The target is a HicB family antitoxin of a type II toxin-antitoxin system from Ignavibacteriota.

Target sequence: MEAHLEIRIPVVVFKDEDDDIWYAYSPVLEITGYGENEDEAKASFEIVLQETIEYMVTHDTLEAELRRLGWKKAKGRQTPPAMETLLKKDEGLRRMMATQHSLSYRPVPVIQ

Starting nanobody binder (both chains are numbered sequentially): EVQLVESGGGLVQAGGSLRLSCVASGITLSGFFMAWYRQPPGNERDWVATIINGVTRYADSVKGRFTVSRDNAKNTLYLQMNSLEPEDTATYYCWDKLRRIWGQGTLVTVSS

Predicted structure:
């Protein structure tokens, strides 16, 4: 299988009670999108995701940033930290997941 | 033992500026999911500003006058307040949105 395996990342979508704005956040990349509704927040997230990855590739910082974020590289493949692992070490994230939100997993096909 | 400590409040004339600080102790802030609130004398707490992982949003009453910033190395959140008005008189609190921790507050008094 020489095709790129699809890497999936968690994306948490929630509405902030203070500013009344929707946010889409991925803890494994610390990337955030926002908008006036859920769909806009998700669309914003995709743009920020693409721009962030392109920036890191262009500036040759991708591997260092993923390592800082807890990703593991084996046999040329990057693996994000498991959500379970993040929840064990991050009380703030556990609290976020205990409130009203939705969770989905989204592909990131360009990370090697 | 996890605490947020605000400082920088005081008495200032209308039109003046102040910078508030919120220093976190006992934790390292993982991304900034923080807010500033204020409680005017005899009134309820009102939302002022939010920072969610680098996205900043402001209440209409403070847009253009207040700016949130952060210093990750110092584990510190800032609120720069310019063009202060008597209506900005309040006790200002920082709020960790994920851990649901309030600071003790710092009083800002704006004289006319």
């Amino acid at each position: 299988m020489e095709a790129h395996l699809e890497i999936r990342i968690p994306v948490v979508v929630f509405k902030d009670e203070d500013d009344d704005i929707w946010y889409a956040y991925s803890p494994v990349l610390e990337i955030t999108g926002y908008g006036e509704n859920e769909d806009e927040a998700k669309a914003s997230f995709e743009i920020v995701l693409q721009e962030t990855i392109e920036y890191m590739v262009t500036h040759d910082t991708l591997e260092a940033e993923l390592r800082r974020l807890g990703w593991k590289k084996a046999k040329g493949r990057q693996t994000p930290p498991a959500m379970e692992t993040l929840l064990k070490k991050d009380e703030g994230l556990r609290r976020m997941m205990a409130t009203q939100h939705s969770l989905s997993y989204r592909p990131v096909p360009v990370i090697q | 033992e996890v605490q947020l400590v605000e400082s920088g409040g005081g008495l200032v004339q209308a039109g003046g500026s102040l910078r508030l600080s919120c220093v976190a102790s006992g934790i390292t802030l993982s991304g900034f999911f923080m807010a500033w609130y204020r409680q005017p004398p005899g009134n309820e707490r009102d939302w002022v500003a939010t920072i969610i992982n680098g996205v900043t949003r402001y209440a209409d009453s403070v847009k253009g006058r207040f700016t949130v910033s952060r210093d990750n190395a110092k584990n510190t959140l800032y609120l720069q307040m310019n063009s202060l008005e008597p209506e900005d008189t309040a006790t200002y609190y920082c709020w960790d949105k994920l851990r649901r921790i309030w600071g003790q507050g710092t009083l800002v008094t704006v004289s006319s």

All structures and effects here come from computational prediction, and none has been confirmed by experiment.

Problem: Is predicted binding lower or higher after the binder mutations L29->F/I52->P?

Solution: Lower. I52, in CDR2, rests against target F14, D16 and Y23, whereas proline only grazes the surface. Position 29, in CDR1, makes no lasting contact either way. The binder shifts and its N53 loses hydrogen bonds to target E30 and T32, which may explain the decline.

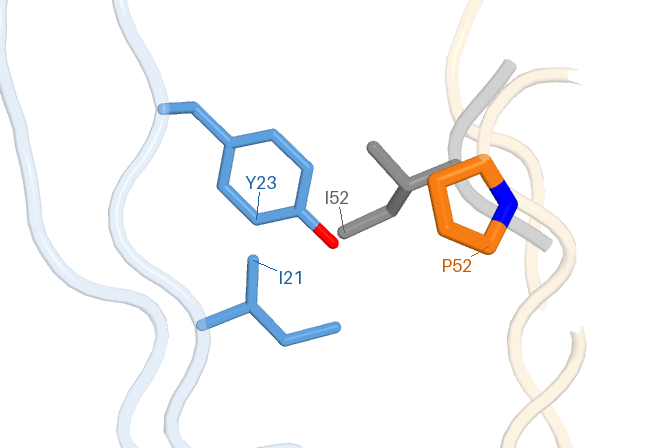
I52->P near target I21 and Y23, with the old binder overlaid on the new pose (old side chain gray, new orange, target blue). Here and below, any dashes link polar atoms that lie close in one sampled model; the text counts only contacts that most of the models share.

Problem: After N53->F, is the binder expected to attach better than before?

Solution: Yes, it attaches better in the model. This CDR2 asparagine offers hydrogen bonds to target T32 and the E30 backbone. Phenylalanine holds T32 through its own backbone and settles against target F14, Y25 and M96, probably gaining by covering that nonpolar patch. This candidate becomes the running best.

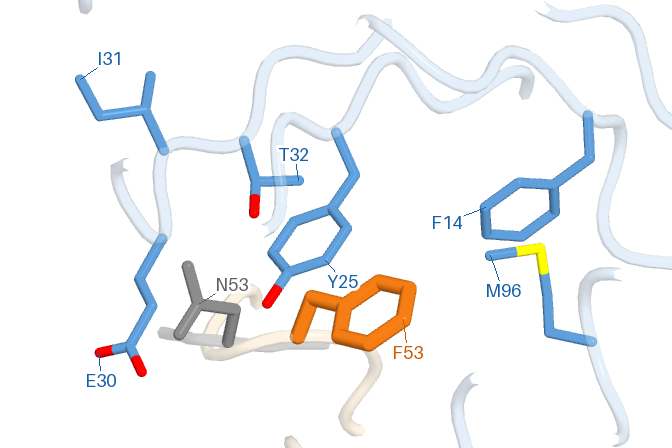
N53->F with target F14, Y25, E30, I31, T32 and M96.

Problem: Which is predicted to bind more strongly, S30->L/F33->Y/I52->W or the running best?

Solution: The running best, by far. The candidate has no reliable placement. Leucine cannot keep the hydrogen bond from CDR1's S30 to target D90, and larger side chains at 33 and 52 may crowd target F14.

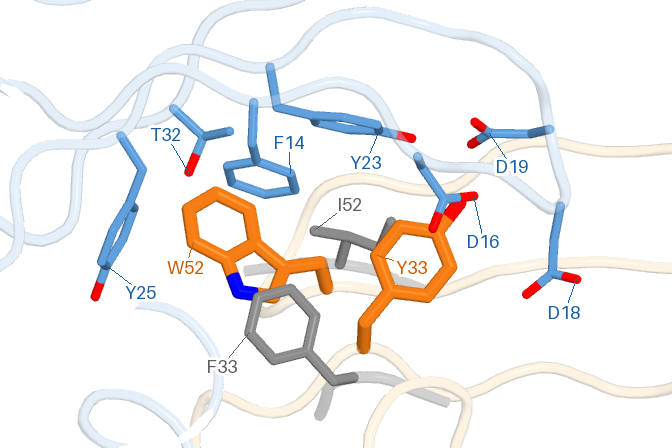
I52->W/F33->Y overlaid on the earlier pose, near target F14, D16, Y23 and Y25.

Problem: Does F53->L lower or raise predicted binding?

Solution: Neither; it is essentially the same. Leucine misses target M96 but keeps F14, Y25 and the backbone bond to T32, so an aromatic ring seems unnecessary. F53 stays.

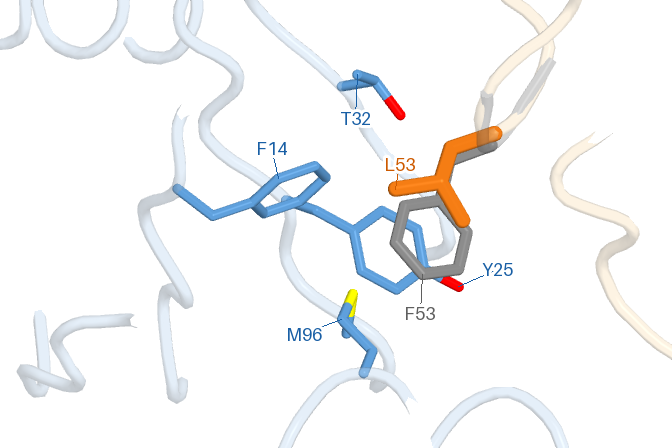
F53->L with target F14, Y25, T32 and M96.

Problem: Should the binder attach better after F33->G/F53->P/K97->E?

Solution: No, it is predicted to attach far less well, with no dependable pose. Glycine removes a ring lying against target F14 and M96, and proline lacks a backbone NH for hydrogen bonding. Glutamate reverses the CDR3 charge that pairs with target D16 and D18. Any of these could be responsible.

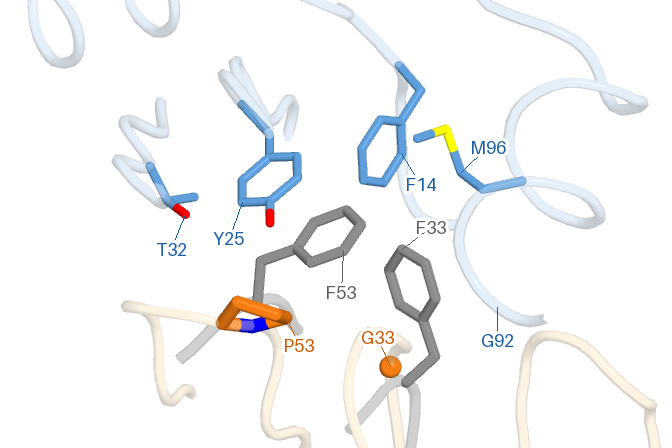
F53->P/F33->G overlaid on the earlier pose, near target F14, Y25, T32 and M96.

Problem: How does S30->R/I52->K/L98->N rank against the running best?

Solution: Far weaker in the prediction, which leaves its position uncertain. I52 lies against target F14 and Y23, and CDR3's L98 against target G92, R95 and M96. Polar replacements plausibly suit these patches poorly, though losing serine's bond to target D90 may also count.

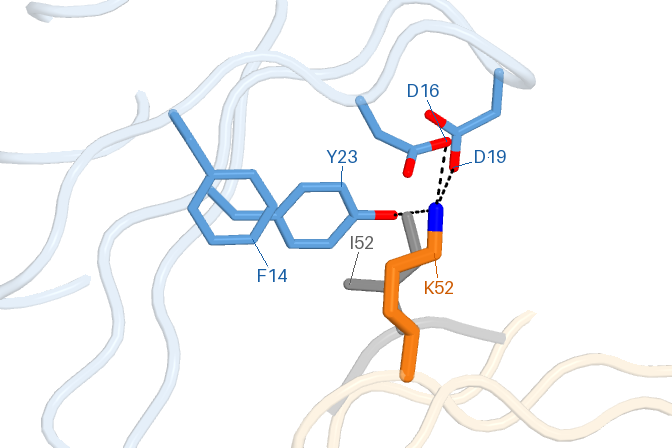
I52->K with target F14, D16, D19 and Y23.

Problem: Is modelled binding lower or higher after L29->D/F32->L/I52->L?

Solution: Higher. The pose shifts, and two previously idle CDR1 positions engage. D29 hydrogen-bonds to the backbone of target E91 and G92, despite the like charge of target D90 nearby, and L32 meets target Y25 and G92. L52 keeps target Y23 and trades F14 and D16 for T32. Credit cannot be divided, and all three carry forward.

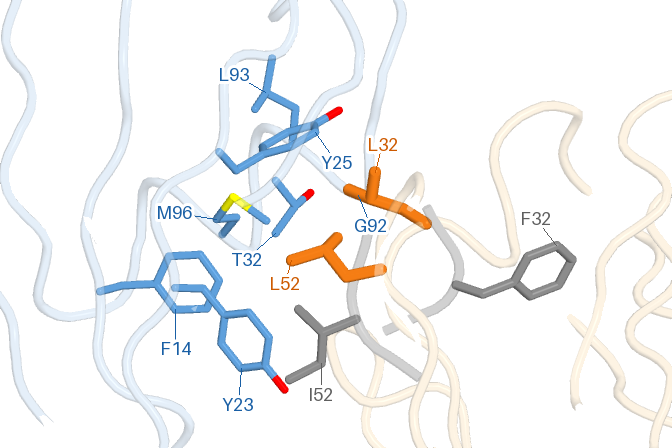
I52->L/F32->L with target F14, Y23, Y25, T32, G92 and M96.

Problem: Is attachment expected to improve with D29->Y/L32->Q/L98->K?

Solution: No, it is predicted to be much poorer, and no trustworthy pose emerges. The carboxylate that bonds to the target backbone disappears, and two packing leucines turn polar. Lysine may also be repelled by target R95.

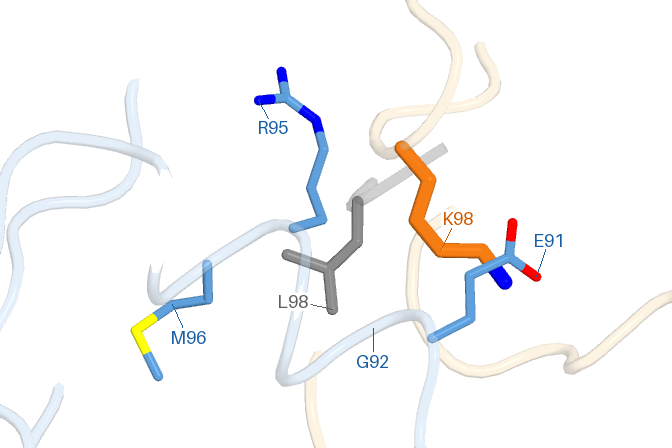
L98->K with target E91, G92, R95 and M96.

Problem: Which should bind more strongly, F53->R or the running best?

Solution: The candidate appears stronger in the model. Since the shift, F53 has lain against target Y25 and the acidic E30. Arginine keeps the backbone bond to target T32 and forms salt bridges with target E30 and D90, so charge pairing is the likely gain. R53 is kept.

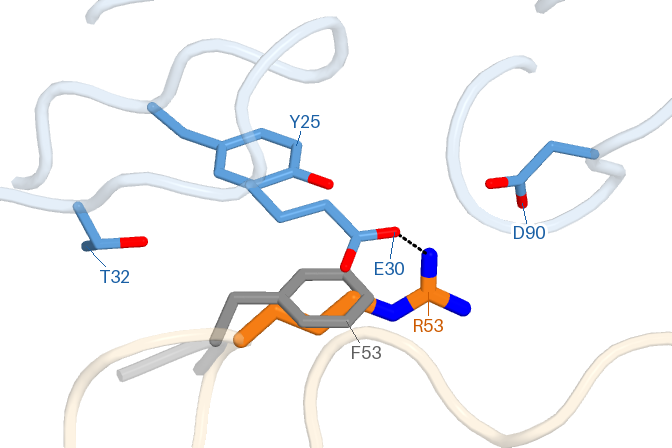
F53->R with target Y25, E30, T32 and D90.

Problem: Does predicted binding fall or rise with L32->F/V55->T?

Solution: It rises. The restored phenylalanine adds target L93 to leucine's partners Y25, G92 and M96, perhaps filling that hydrophobic patch better. In CDR2, threonine touches target T32 and Y34 just as valine does. Binder R53 exchanges its bond to target T32 for one to Y25. Neither mutation is tested alone, and both stay.

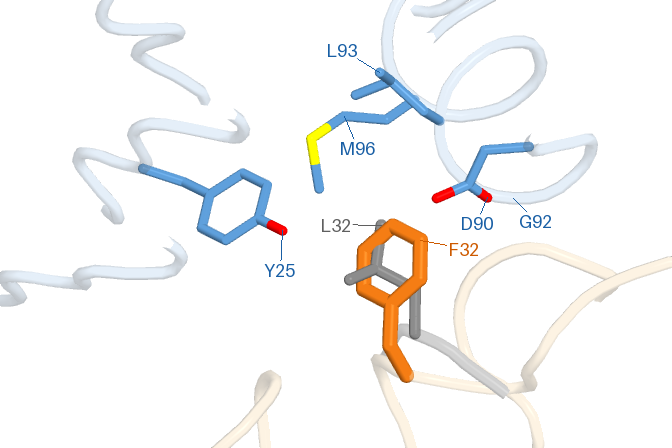
L32->F with target Y25, D90, G92, L93 and M96.

Problem: Would the binder be expected to attach better after R57->S?

Solution: No, it attaches less well in the model. This CDR2 arginine pairs with target D19 and stretches along I21, Y23 and Y34. Serine retains only a hydrogen bond to Y23, suggesting that length, charge or both matter.

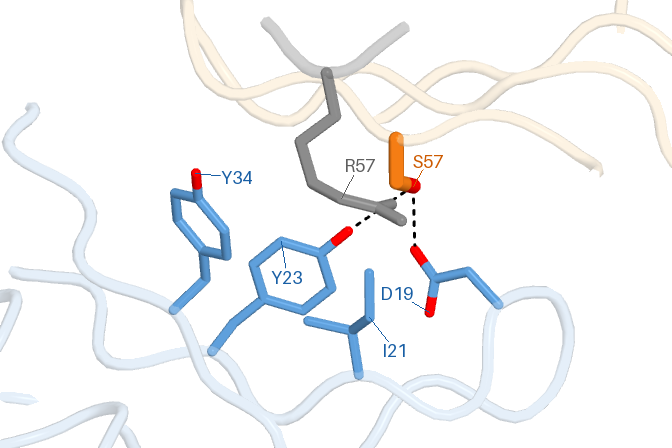
R57->S with target D19, I21, Y23 and Y34.

Problem: Where does L52->F/T55->V/R100->K stand against the running best?

Solution: The running best is predicted to bind more strongly. F52 reaches further, to target F14 and M96, and position 55 keeps its partners. However, lysine drops the salt bridge from CDR3's R100 to target D18, and binder R53 loses target D90. Those losses may outweigh the added packing.

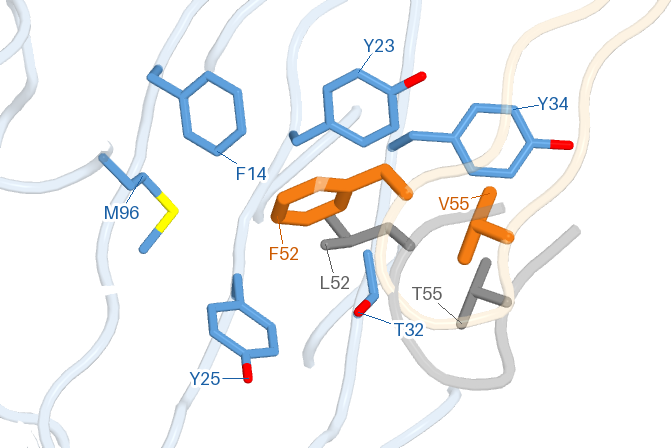
L52->F/T55->V with target F14, Y23, Y25, T32, Y34 and M96.

Problem: Is computed binding lower or higher after R53->Q/R57->W/L98->Q?

Solution: Much lower. Q53 hydrogen-bonds to target E30 and W57 lies against target Y23, T32 and Y34, but the arginines' salt bridges to E30, D90 and D19 are gone. Q98 bonds to the target G92 backbone while losing M96. Neutral contacts seem a poor exchange, although no single cause is isolated.

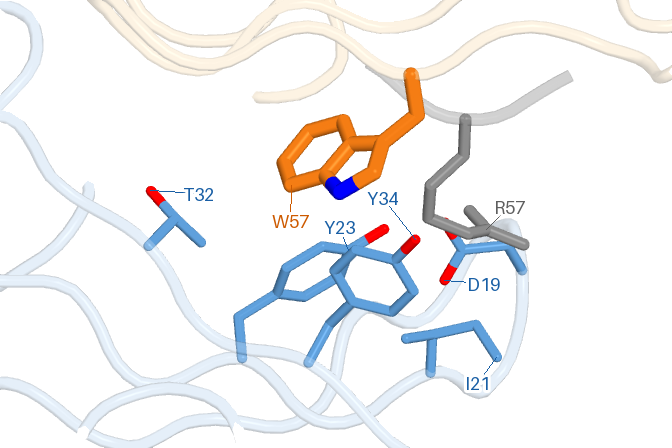
R57->W with target D19, I21, Y23, T32 and Y34.

Problem: Does G54->E make for better predicted attachment?

Solution: No, about as before. Neither residue at this CDR2 position stays in touch with the target, which probably explains the tolerance. G54 remains.

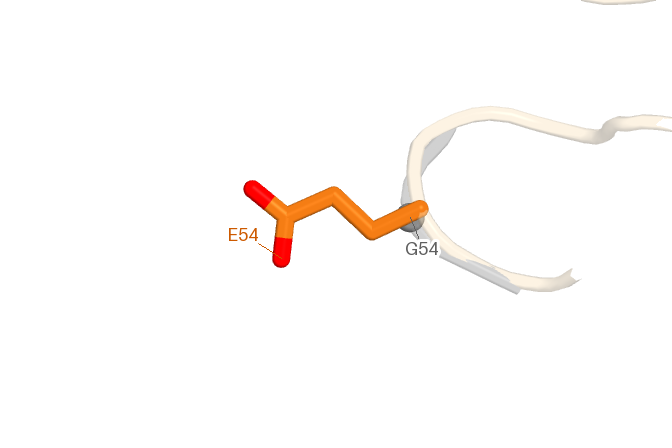
G54->E, with no target residue close enough to draw.

Problem: Which is modelled to bind more strongly, R99->Y or the running best?

Solution: Neither; they look equivalent. This CDR3 arginine pairs with target E91 but sits near the positive target R95. Tyrosine leans on both, and losing an attraction and a repulsion together may even out. R99 remains.

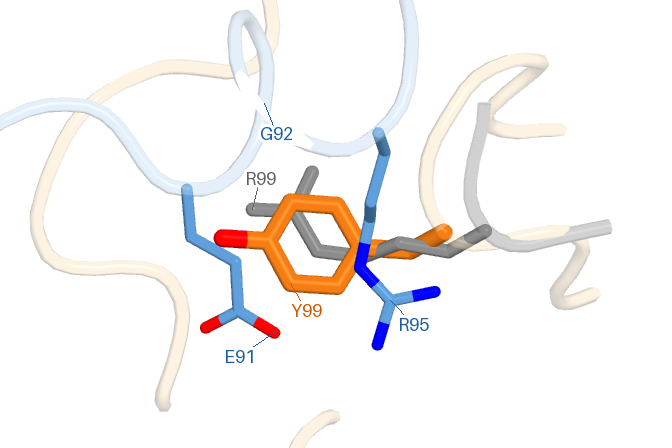
R99->Y with target E91, G92 and R95.

Problem: Do the mutations F32->S/W95->F/R100->I lower or raise predicted binding?

Solution: They lower it sharply. Serine vacates the patch around target Y25, L93 and M96. In CDR3, phenylalanine cannot supply tryptophan's hydrogen bond to target D18, nor isoleucine arginine's salt bridge to it. These losses probably add up.

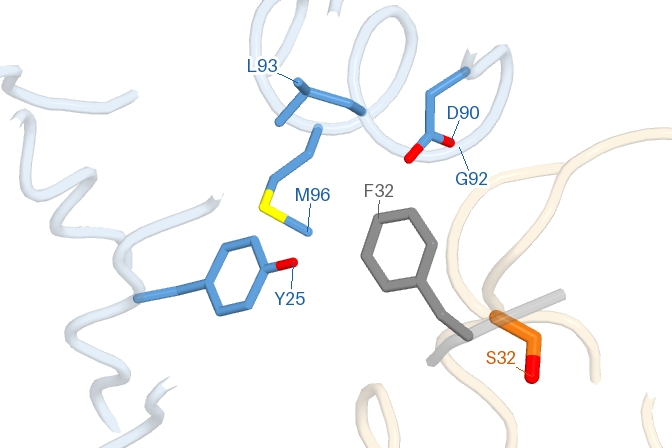
F32->S with target Y25, D90, G92, L93 and M96.

The best design overall carries L29->D/I52->L/N53->R/V55->T. It has a confidently modelled interface and is predicted to bind far better than the start.

Final sequence: EVQLVESGGGLVQAGGSLRLSCVASGITDSGFFMAWYRQPPGNERDWVATILRGTTRYADSVKGRFTVSRDNAKNTLYLQMNSLEPEDTATYYCWDKLRRIWGQGTLVTVSS

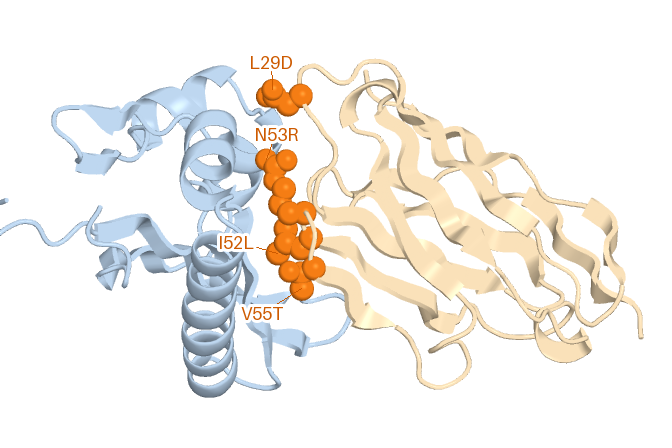
The final complex, target pale blue and binder pale orange, with side chains that differ from the start as orange spheres.

The predictions favor a binder that covers this target's nonpolar surface and answers its acidic residues with positive charge. Binder F32, F33, L52 and L98 supply hydrophobic cover for target F14, Y23, Y25, L93 and M96, with T55 against target T32 and Y34. Arginine suits position 53, facing target E30 and D90, and position 57, facing target D19; these two preferences rest on single mutations. Binder K97, R100 and W95 offer charge and hydrogen bonding to target D16 and D18, while D29 accepts a hydrogen bond from the target backbone. Positions 54 and 99 tolerate the replacements tried.

The predictions argue against shortening R57. Less certainly, since the mutations come in groups, they disfavor small or polar residues at 32 and 98, proline or extra bulk at 52, and removing the partners of target D16 and D18.